An arginine ringed by the binder's acidic side chains stood out at this site on the sulfurtransferase TusE of Yersinia pestis. The binder was a 63-residue minibinder that met the target with two helices. All structures and binding outcomes described here were computed, not measured.

Target sequence: MLEFEGRIIDTDAQGYLKNSTDWSEALAPVLAEQEGITLTEPHWEVVRFVRAFYQEFNTSPAIRMLVKAMAQKYGEEKGNSRYLYRLFPKGPAKQATKIAGLPKPVKCI

Starting binder: DLRIIIDILYTIERILNKIIRYLVYIEDNTSDRREKRRLDRILTIIDRIEDIIFDIIIILKAQ

The two are predicted to dock like this:
């Protein structure tokens, strides 16, 4: 669980929101700090992509889909594993999904 | 049997992702510019391998 703006936000043991409707742009930095990440605009680009992907496909993108999509939208300088792992050191797909307030991925690749 | 091949390819990608994570960690903790460039080249190669594997998985799933 975590406390935010005088409320208790329900999370699982790994830090994923239990209720995705609890997410807000104000909560995302708090979730990121639990991951040891200070959100910057490059992080937000990825988080917003993951949220949009989820709304279209009803699932979070796996790392290879995230890499390819970032390359298509922002070019190879941002669409590669080194760039994404520098932003999200413990796993870009996992950490971006968690910070985006989305459910734990069924298959985490 | 295509299902088995797809599962093997996913397993290979998981292993490569662990290697990527470790190589990025090493790169961040080394101050030698030659070593950073070498690691960057290795990471680029691994990324291309993962793209190829992903494309093969897409083809197999389209059956």
């Amino acid at each position: 669980m975590l406390e935010f703006e005088g409320r208790i936000i329900d999370t699982d043991a790994q830090g994923y929101l239990k209720n995705s409707t609890d997410w807000s742009e104000a909560l995302a930095p708090v979730l990121a700090e639990q991951e040891g990440i200070t959100l910057t605009e490059p992080h937000w680009e990825v988080v917003r992509f993951v949220r949009a992907f989820y709304q279209e496909f009803n699932t979070s993108p796996a790392i290879r889909m995230l890499v390819k999509a970032m390359a298509q939208k922002y070019g190879e300088e941002k669409g590669n594993s080194r760039y994404l792992y520098r932003l999200f050191p413990k796993g870009p797909a996992k950490q971006a999904t968690k910070i985006a307030g989305l459910p734990k991925p069924v298959k985490c690749i | 049997d295509l299902r088995i091949i797809i599962d093997i390819l996913y397993t290979i990608e998981r292993i490569l992702n662990k290697i990527i994570r470790y190589l990025v960690y090493i790169e961040d903790n080394t101050s030698d510019r030659r070593e950073k460039r070498r690691l960057d080249r290795i990471l680029t190669i691994i990324d291309r391998i993962e793209d190829i594997i992903f494309d093969i998985i897409i083809i197999l799933k389209a059956q």

That arginine, target Arg64, formed salt bridges with Asp47, Glu50 and Asp51 on the binder's second helix, while binder Phe54 lay against it. The binder's first helix ran across target Ser81, Arg82, Tyr85 and Arg86.

The first candidate changed aspartate 40 to isoleucine in the second helix, and predicted affinity was much higher. Asp40 had rested on target Arg82 and formed a salt bridge with it; Ile40 kept only the packing. Binder Glu27 also settled against Arg82, while binder Tyr10 left target Ile109. More hydrocarbon along the arginine's stem probably helped. This became the parent sequence.

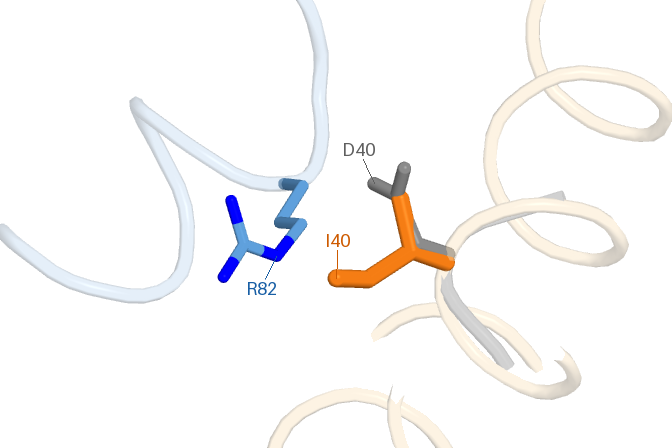
Aspartate 40 to isoleucine beside target Arg82, with the old side chain gray, the new one orange and target residues blue. The close-ups each come from a single predicted structure, whose polar contacts are dashed; the discussion ignores those that don't recur across predictions.

Tyrosine 10 to glutamine, aspartate 47 to tryptophan and glutamate 50 to aspartate were together predicted to be severely damaging. The binder could no longer be placed reliably. Asp47 had paired with target Arg64 and hydrogen-bonded to the side chain and backbone of target Ser81, a role tryptophan seemed unlikely to fill, although the other substitutions may have contributed.

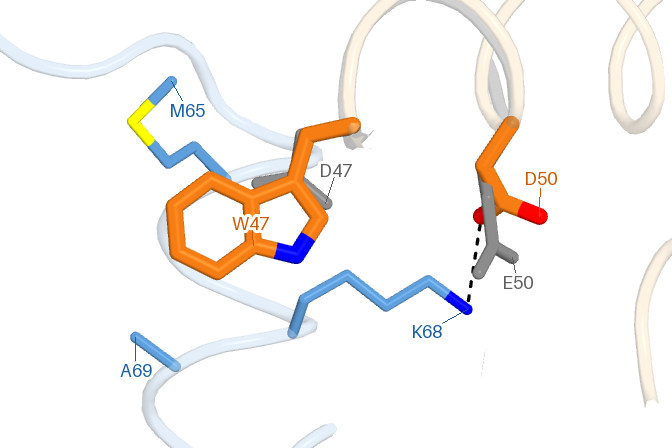
Aspartate 47 to tryptophan and glutamate 50 to aspartate near target Met65, Lys68 and Ala69, with the parent overlaid on the new pose.

Changing arginine 21 to glutamine and glutamate 50 to glutamine was predicted to be neutral. Gln21 lost target Lys90 but still touched Tyr85 and hydrogen-bonded to the Pro89 backbone. Gln50 stayed against target Arg64 and added a hydrogen bond. The amides apparently preserved enough, but neither was kept.

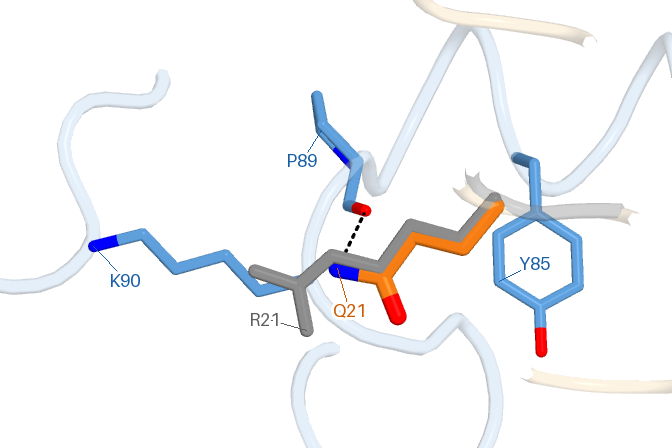
Arginine 21 to glutamine beside target Tyr85, Pro89 and Lys90.

Arginine 14 to methionine, in the first helix, left predicted affinity about the same. Either long side chain lay against target Ile109, suggesting that this contact needed no charge. The parent sequence stood.

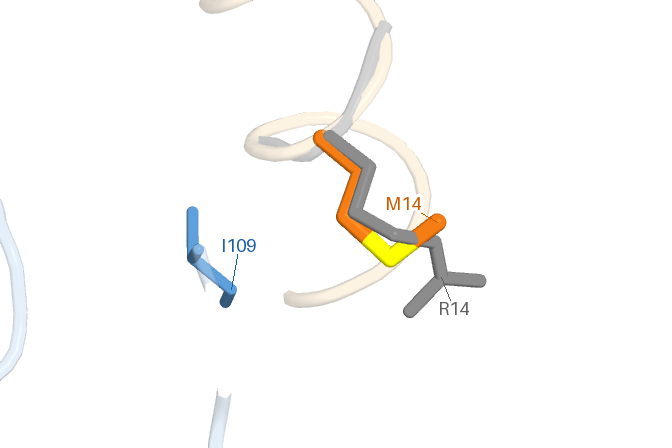
Arginine 14 to methionine beside target Ile109.

A candidate with glutamate 50 to glutamine and phenylalanine 54 to tyrosine was less likely to bind, by the model. Both positions still met target Arg64, and the ring kept Lys68 but lost Met65. The salt bridge from binder Asp55 to target Lys68 also disappeared, along with some packing on target Arg82 and Arg86. Neither substitution could be blamed alone.

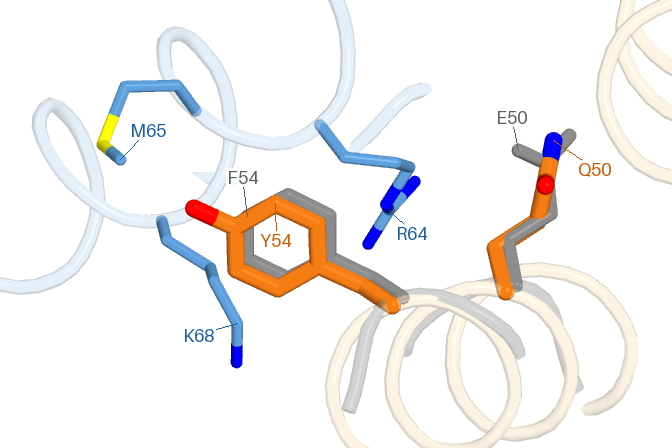
Phenylalanine 54 to tyrosine and glutamate 50 to glutamine with target Arg64, Met65 and Lys68.

With asparagine 17 to phenylalanine, valine 24 to lysine and phenylalanine 54 to isoleucine, predicted affinity was far lower, and no dependable arrangement emerged. Asn17 had only grazed the target, whereas Val24 had sat on target Tyr85 and Arg86. A lysine there may have been repelled, and removing the ring at position 54 may have added to the cost.

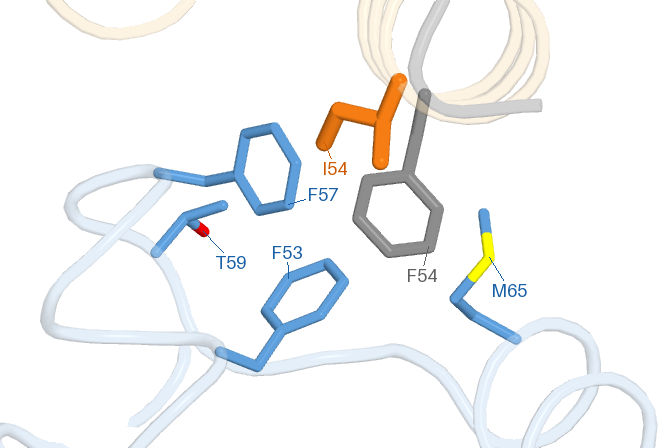
Phenylalanine 54 to isoleucine near target Phe53, Phe57, Thr59 and Met65, with the parent overlaid on the new pose.

Tyrosine 10 to glutamate with leucine 23 to aspartate was predicted to be deleterious. Position 10 lost its contact with target Lys107, and binder Arg21 lost its hydrogen bond to target Pro89. Binder Arg14 and Arg21 also came near like charges on the target. Position 23 made no lasting contact either way, so any harm from aspartate there may have come through destabilizing the helix.

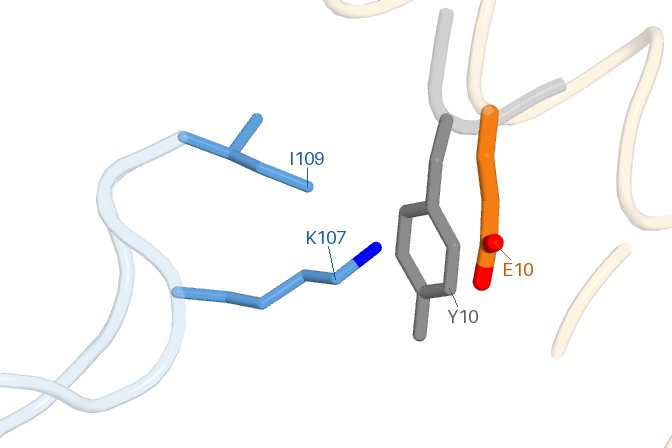
Tyrosine 10 to glutamate with target Lys107 and Ile109.

Aspartate 47 to tyrosine, on its own, made the design far less likely to bind, by the model. Its position on the target became uncertain. This isolated the importance of Asp47: a bulky, neutral ring presumably could not replace a small carboxylate linking target Arg64 and Ser81.

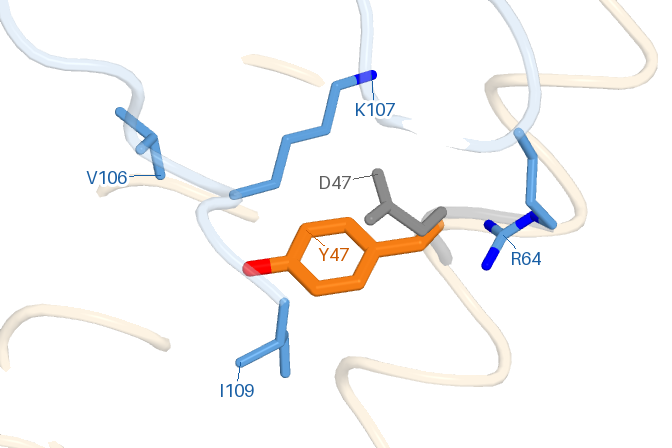
Aspartate 47 to tyrosine near target Arg64, Val106, Lys107 and Ile109, with the parent overlaid on the new pose.

The next candidate combined tyrosine 10 to asparagine, glutamate 27 to tryptophan and aspartate 47 to glutamine, and was predicted to be strongly deleterious. No trustworthy complex was found. The acids that had paired with target Arg82 and Arg64 were both gone, a plausible cause on so basic a surface.

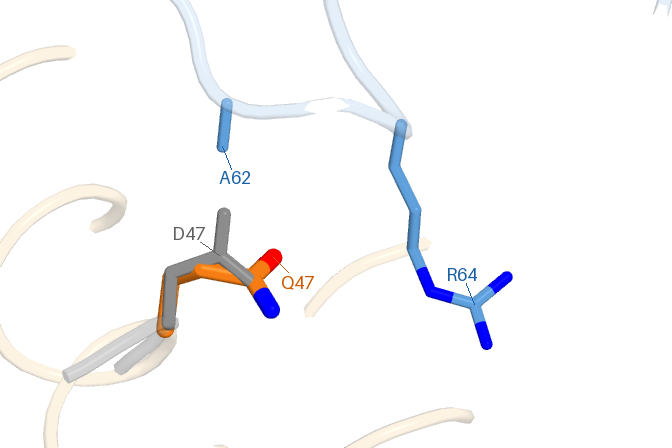
Aspartate 47 to glutamine near target Ala62 and Arg64, with the parent overlaid on the new pose.

Tyrosine 10 to glutamate, aspartate 28 to asparagine and isoleucine 40 to glutamate were predicted to be tolerated, without gain, and were not kept. Glu10 formed a salt bridge with target Lys107, while Asn28 gave up one with target Arg86. Glu40 both packed and paired with target Arg82. These effects may have cancelled, or glutamate, being longer than aspartate, may have supplied packing much as isoleucine did.

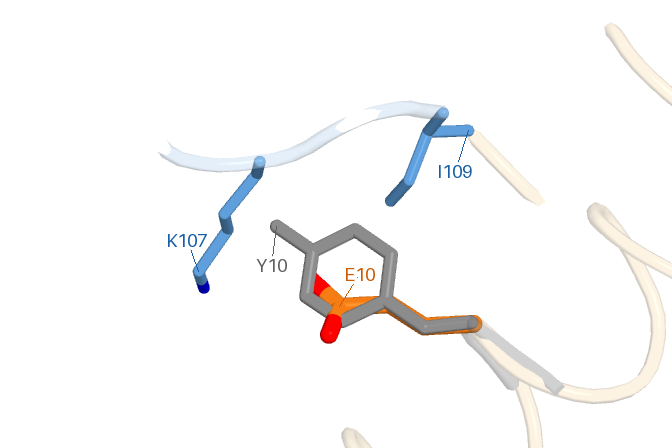
Tyrosine 10 to glutamate beside target Lys107 and Ile109.

Phenylalanine 54 to glutamine lowered predicted affinity. The ring had spread across target Arg64, Met65 and Lys68, whereas glutamine only brushed the two basic residues. New contacts with target Cys108 and Ile109 did not compensate, suggesting that this patch preferred a broad aromatic face.

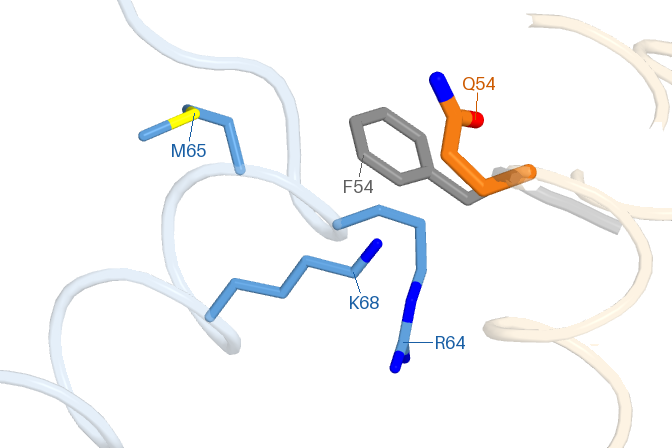
Phenylalanine 54 to glutamine with target Arg64, Met65 and Lys68.

Combining tyrosine 10 to glutamate, glutamate 50 to glutamine and phenylalanine 54 to tyrosine was predicted to be damaging. Glu10 scarcely reached target Lys107, Gln50 remained on target Arg64, and Tyr54 again lacked contact with target Met65. Thinner packing may have contributed, although binder Asp51 gained contact with target Lys68.

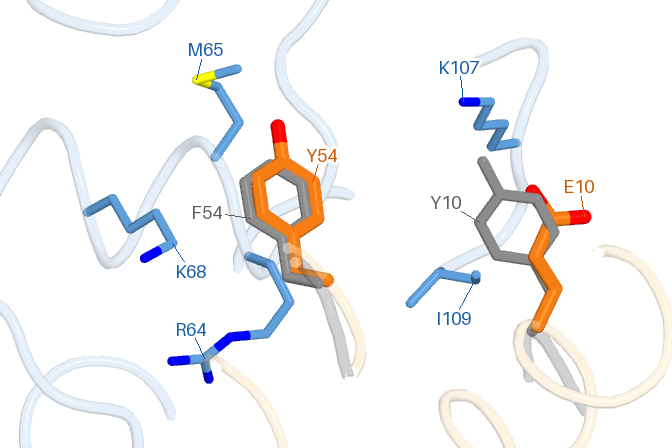
Phenylalanine 54 to tyrosine and tyrosine 10 to glutamate with target Arg64, Met65, Lys68, Lys107 and Ile109.

Combining aspartate 28 to valine, leucine 43 to isoleucine and phenylalanine 54 to tyrosine was predicted to be advantageous. Val28 exchanged a salt bridge with target Arg86 for packing, Ile43 stayed on target Arg82, and binder Tyr10 regained target Ile109. Tyr54 lost target Met65 here too, so that loss did not preclude improvement. Nonpolar contact with an arginine may again have helped, but no substitution was isolated. All three entered the parent sequence.

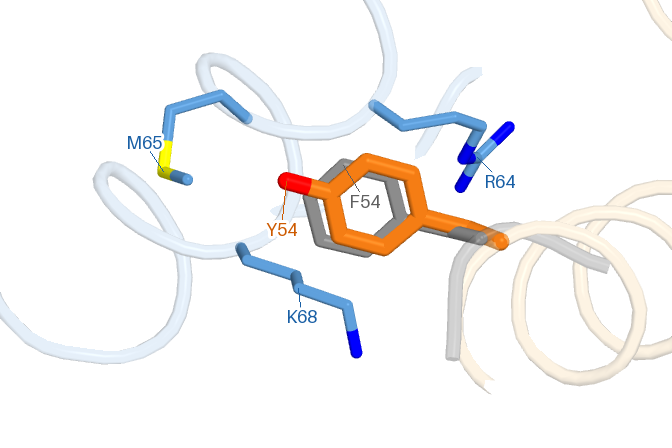
Phenylalanine 54 to tyrosine beside target Arg64, Met65 and Lys68.

With arginine 3 to glutamine and arginine 14 to methionine, predicted affinity was slightly higher. Met14 rested on target Ile109, which Arg14 had only skimmed in this parent, and binder Tyr10 added contact with target Lys107. Position 3 stayed off the interface. Shedding positive charge may have suited the basic site, though methionine alone had earlier made no difference. Both were carried forward.

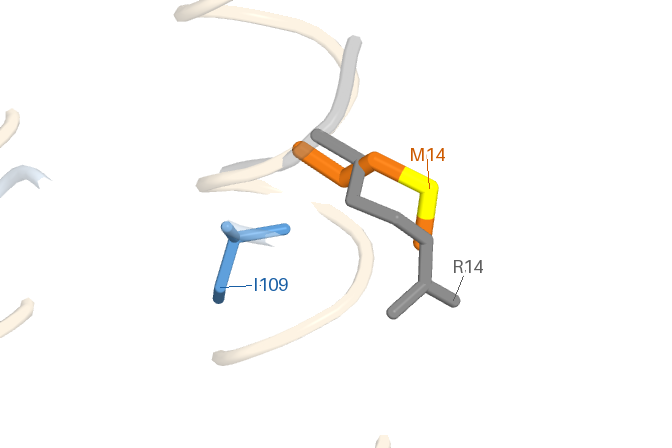
Arginine 14 to methionine with target Ile109.

Glutamate 13 to methionine with isoleucine 52 to valine was predicted to be neutral. Met13 kept target Arg64 and reached Ile109, while position 52 remained out of contact. Binder Glu27 lost a salt bridge with target Arg86, perhaps offsetting the added packing. The parent sequence was retained.

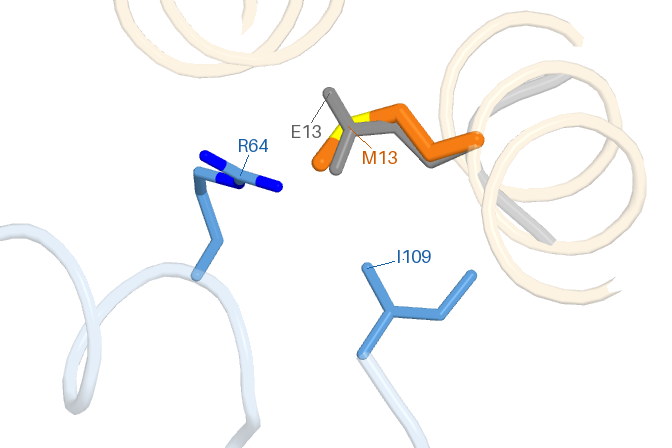
Glutamate 13 to methionine with target Arg64 and Ile109.

Leucine 2 to isoleucine, threonine 44 to alanine and glutamate 50 to glutamine gave a candidate less likely to bind, by the model. Of these positions only 50 steadily touched the target, and its salt bridge with Arg64 became a hydrogen bond. That bridge had been absent from the parent when Gln50 was tolerated earlier, which might explain the difference, though indirect effects of the other substitutions remained possible.

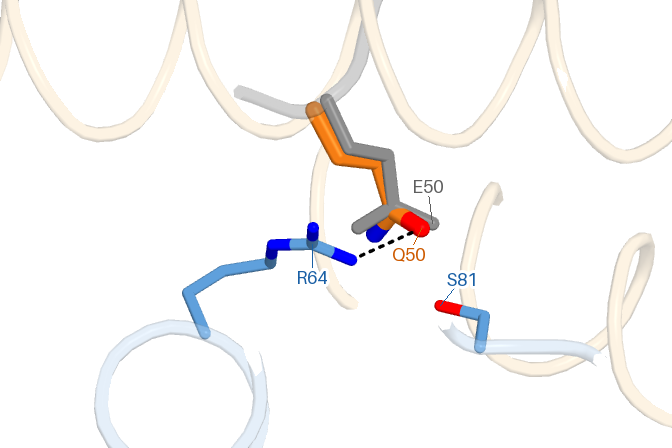
Glutamate 50 to glutamine with target Arg64 and Ser81.

Arginine 21 to alanine was predicted to be tolerated, with no advantage, and was not adopted. Alanine still touched target Tyr85 but lost the packing on Lys90 and the hydrogen bonds to that loop's backbone. Contacts with target Lys68 also lapsed. The contacts did not explain why these losses cost so little.

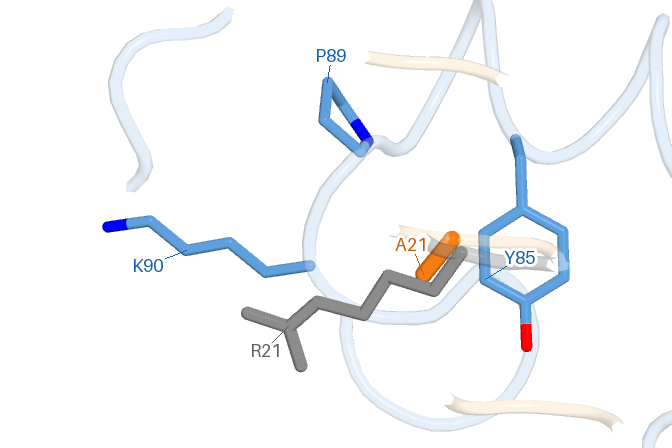
Arginine 21 to alanine beside target Tyr85, Pro89 and Lys90.

The best design overall carried Gln3, Met14, Val28, Ile40, Ile43 and Tyr54. Its interface was modelled with confidence, and its predicted affinity was far higher than at the start.

Final binder: DLQIIIDILYTIEMILNKIIRYLVYIEVNTSDRREKRRLIRIITIIDRIEDIIYDIIIILKAQ

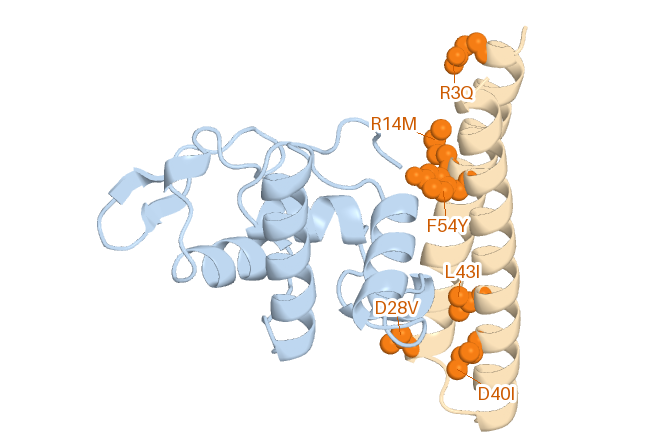
The whole final complex, with the target pale blue, the binder pale orange and side chains that differ from the start as orange spheres.

The predictions favored a binder that met this basic surface with both acids and nonpolar packing. Foremost was binder Asp47, linking target Arg64 and Ser81, supported by binder Glu50 and Asp51 at Arg64 and binder Asp55 at target Lys68. Position 54 was best served by an aromatic ring. Against target Arg82 and Arg86, the preferred binder offered branched hydrophobic residues at 24, 28, 40 and 43 beside Glu27, with the clearest evidence for isoleucine over aspartate at 40. Binder Ile20 covered target Ser81 and Tyr85, and binder Tyr10 and Met14 covered target Ile109, while positions 13, 14 and 21 were permissive. The predictions argued against replacing Asp47 or putting glutamine at 54 and, less certainly because the substitutions came in groups, against lysine at 24, aspartate at 23 and removing the charge at 27 or 50.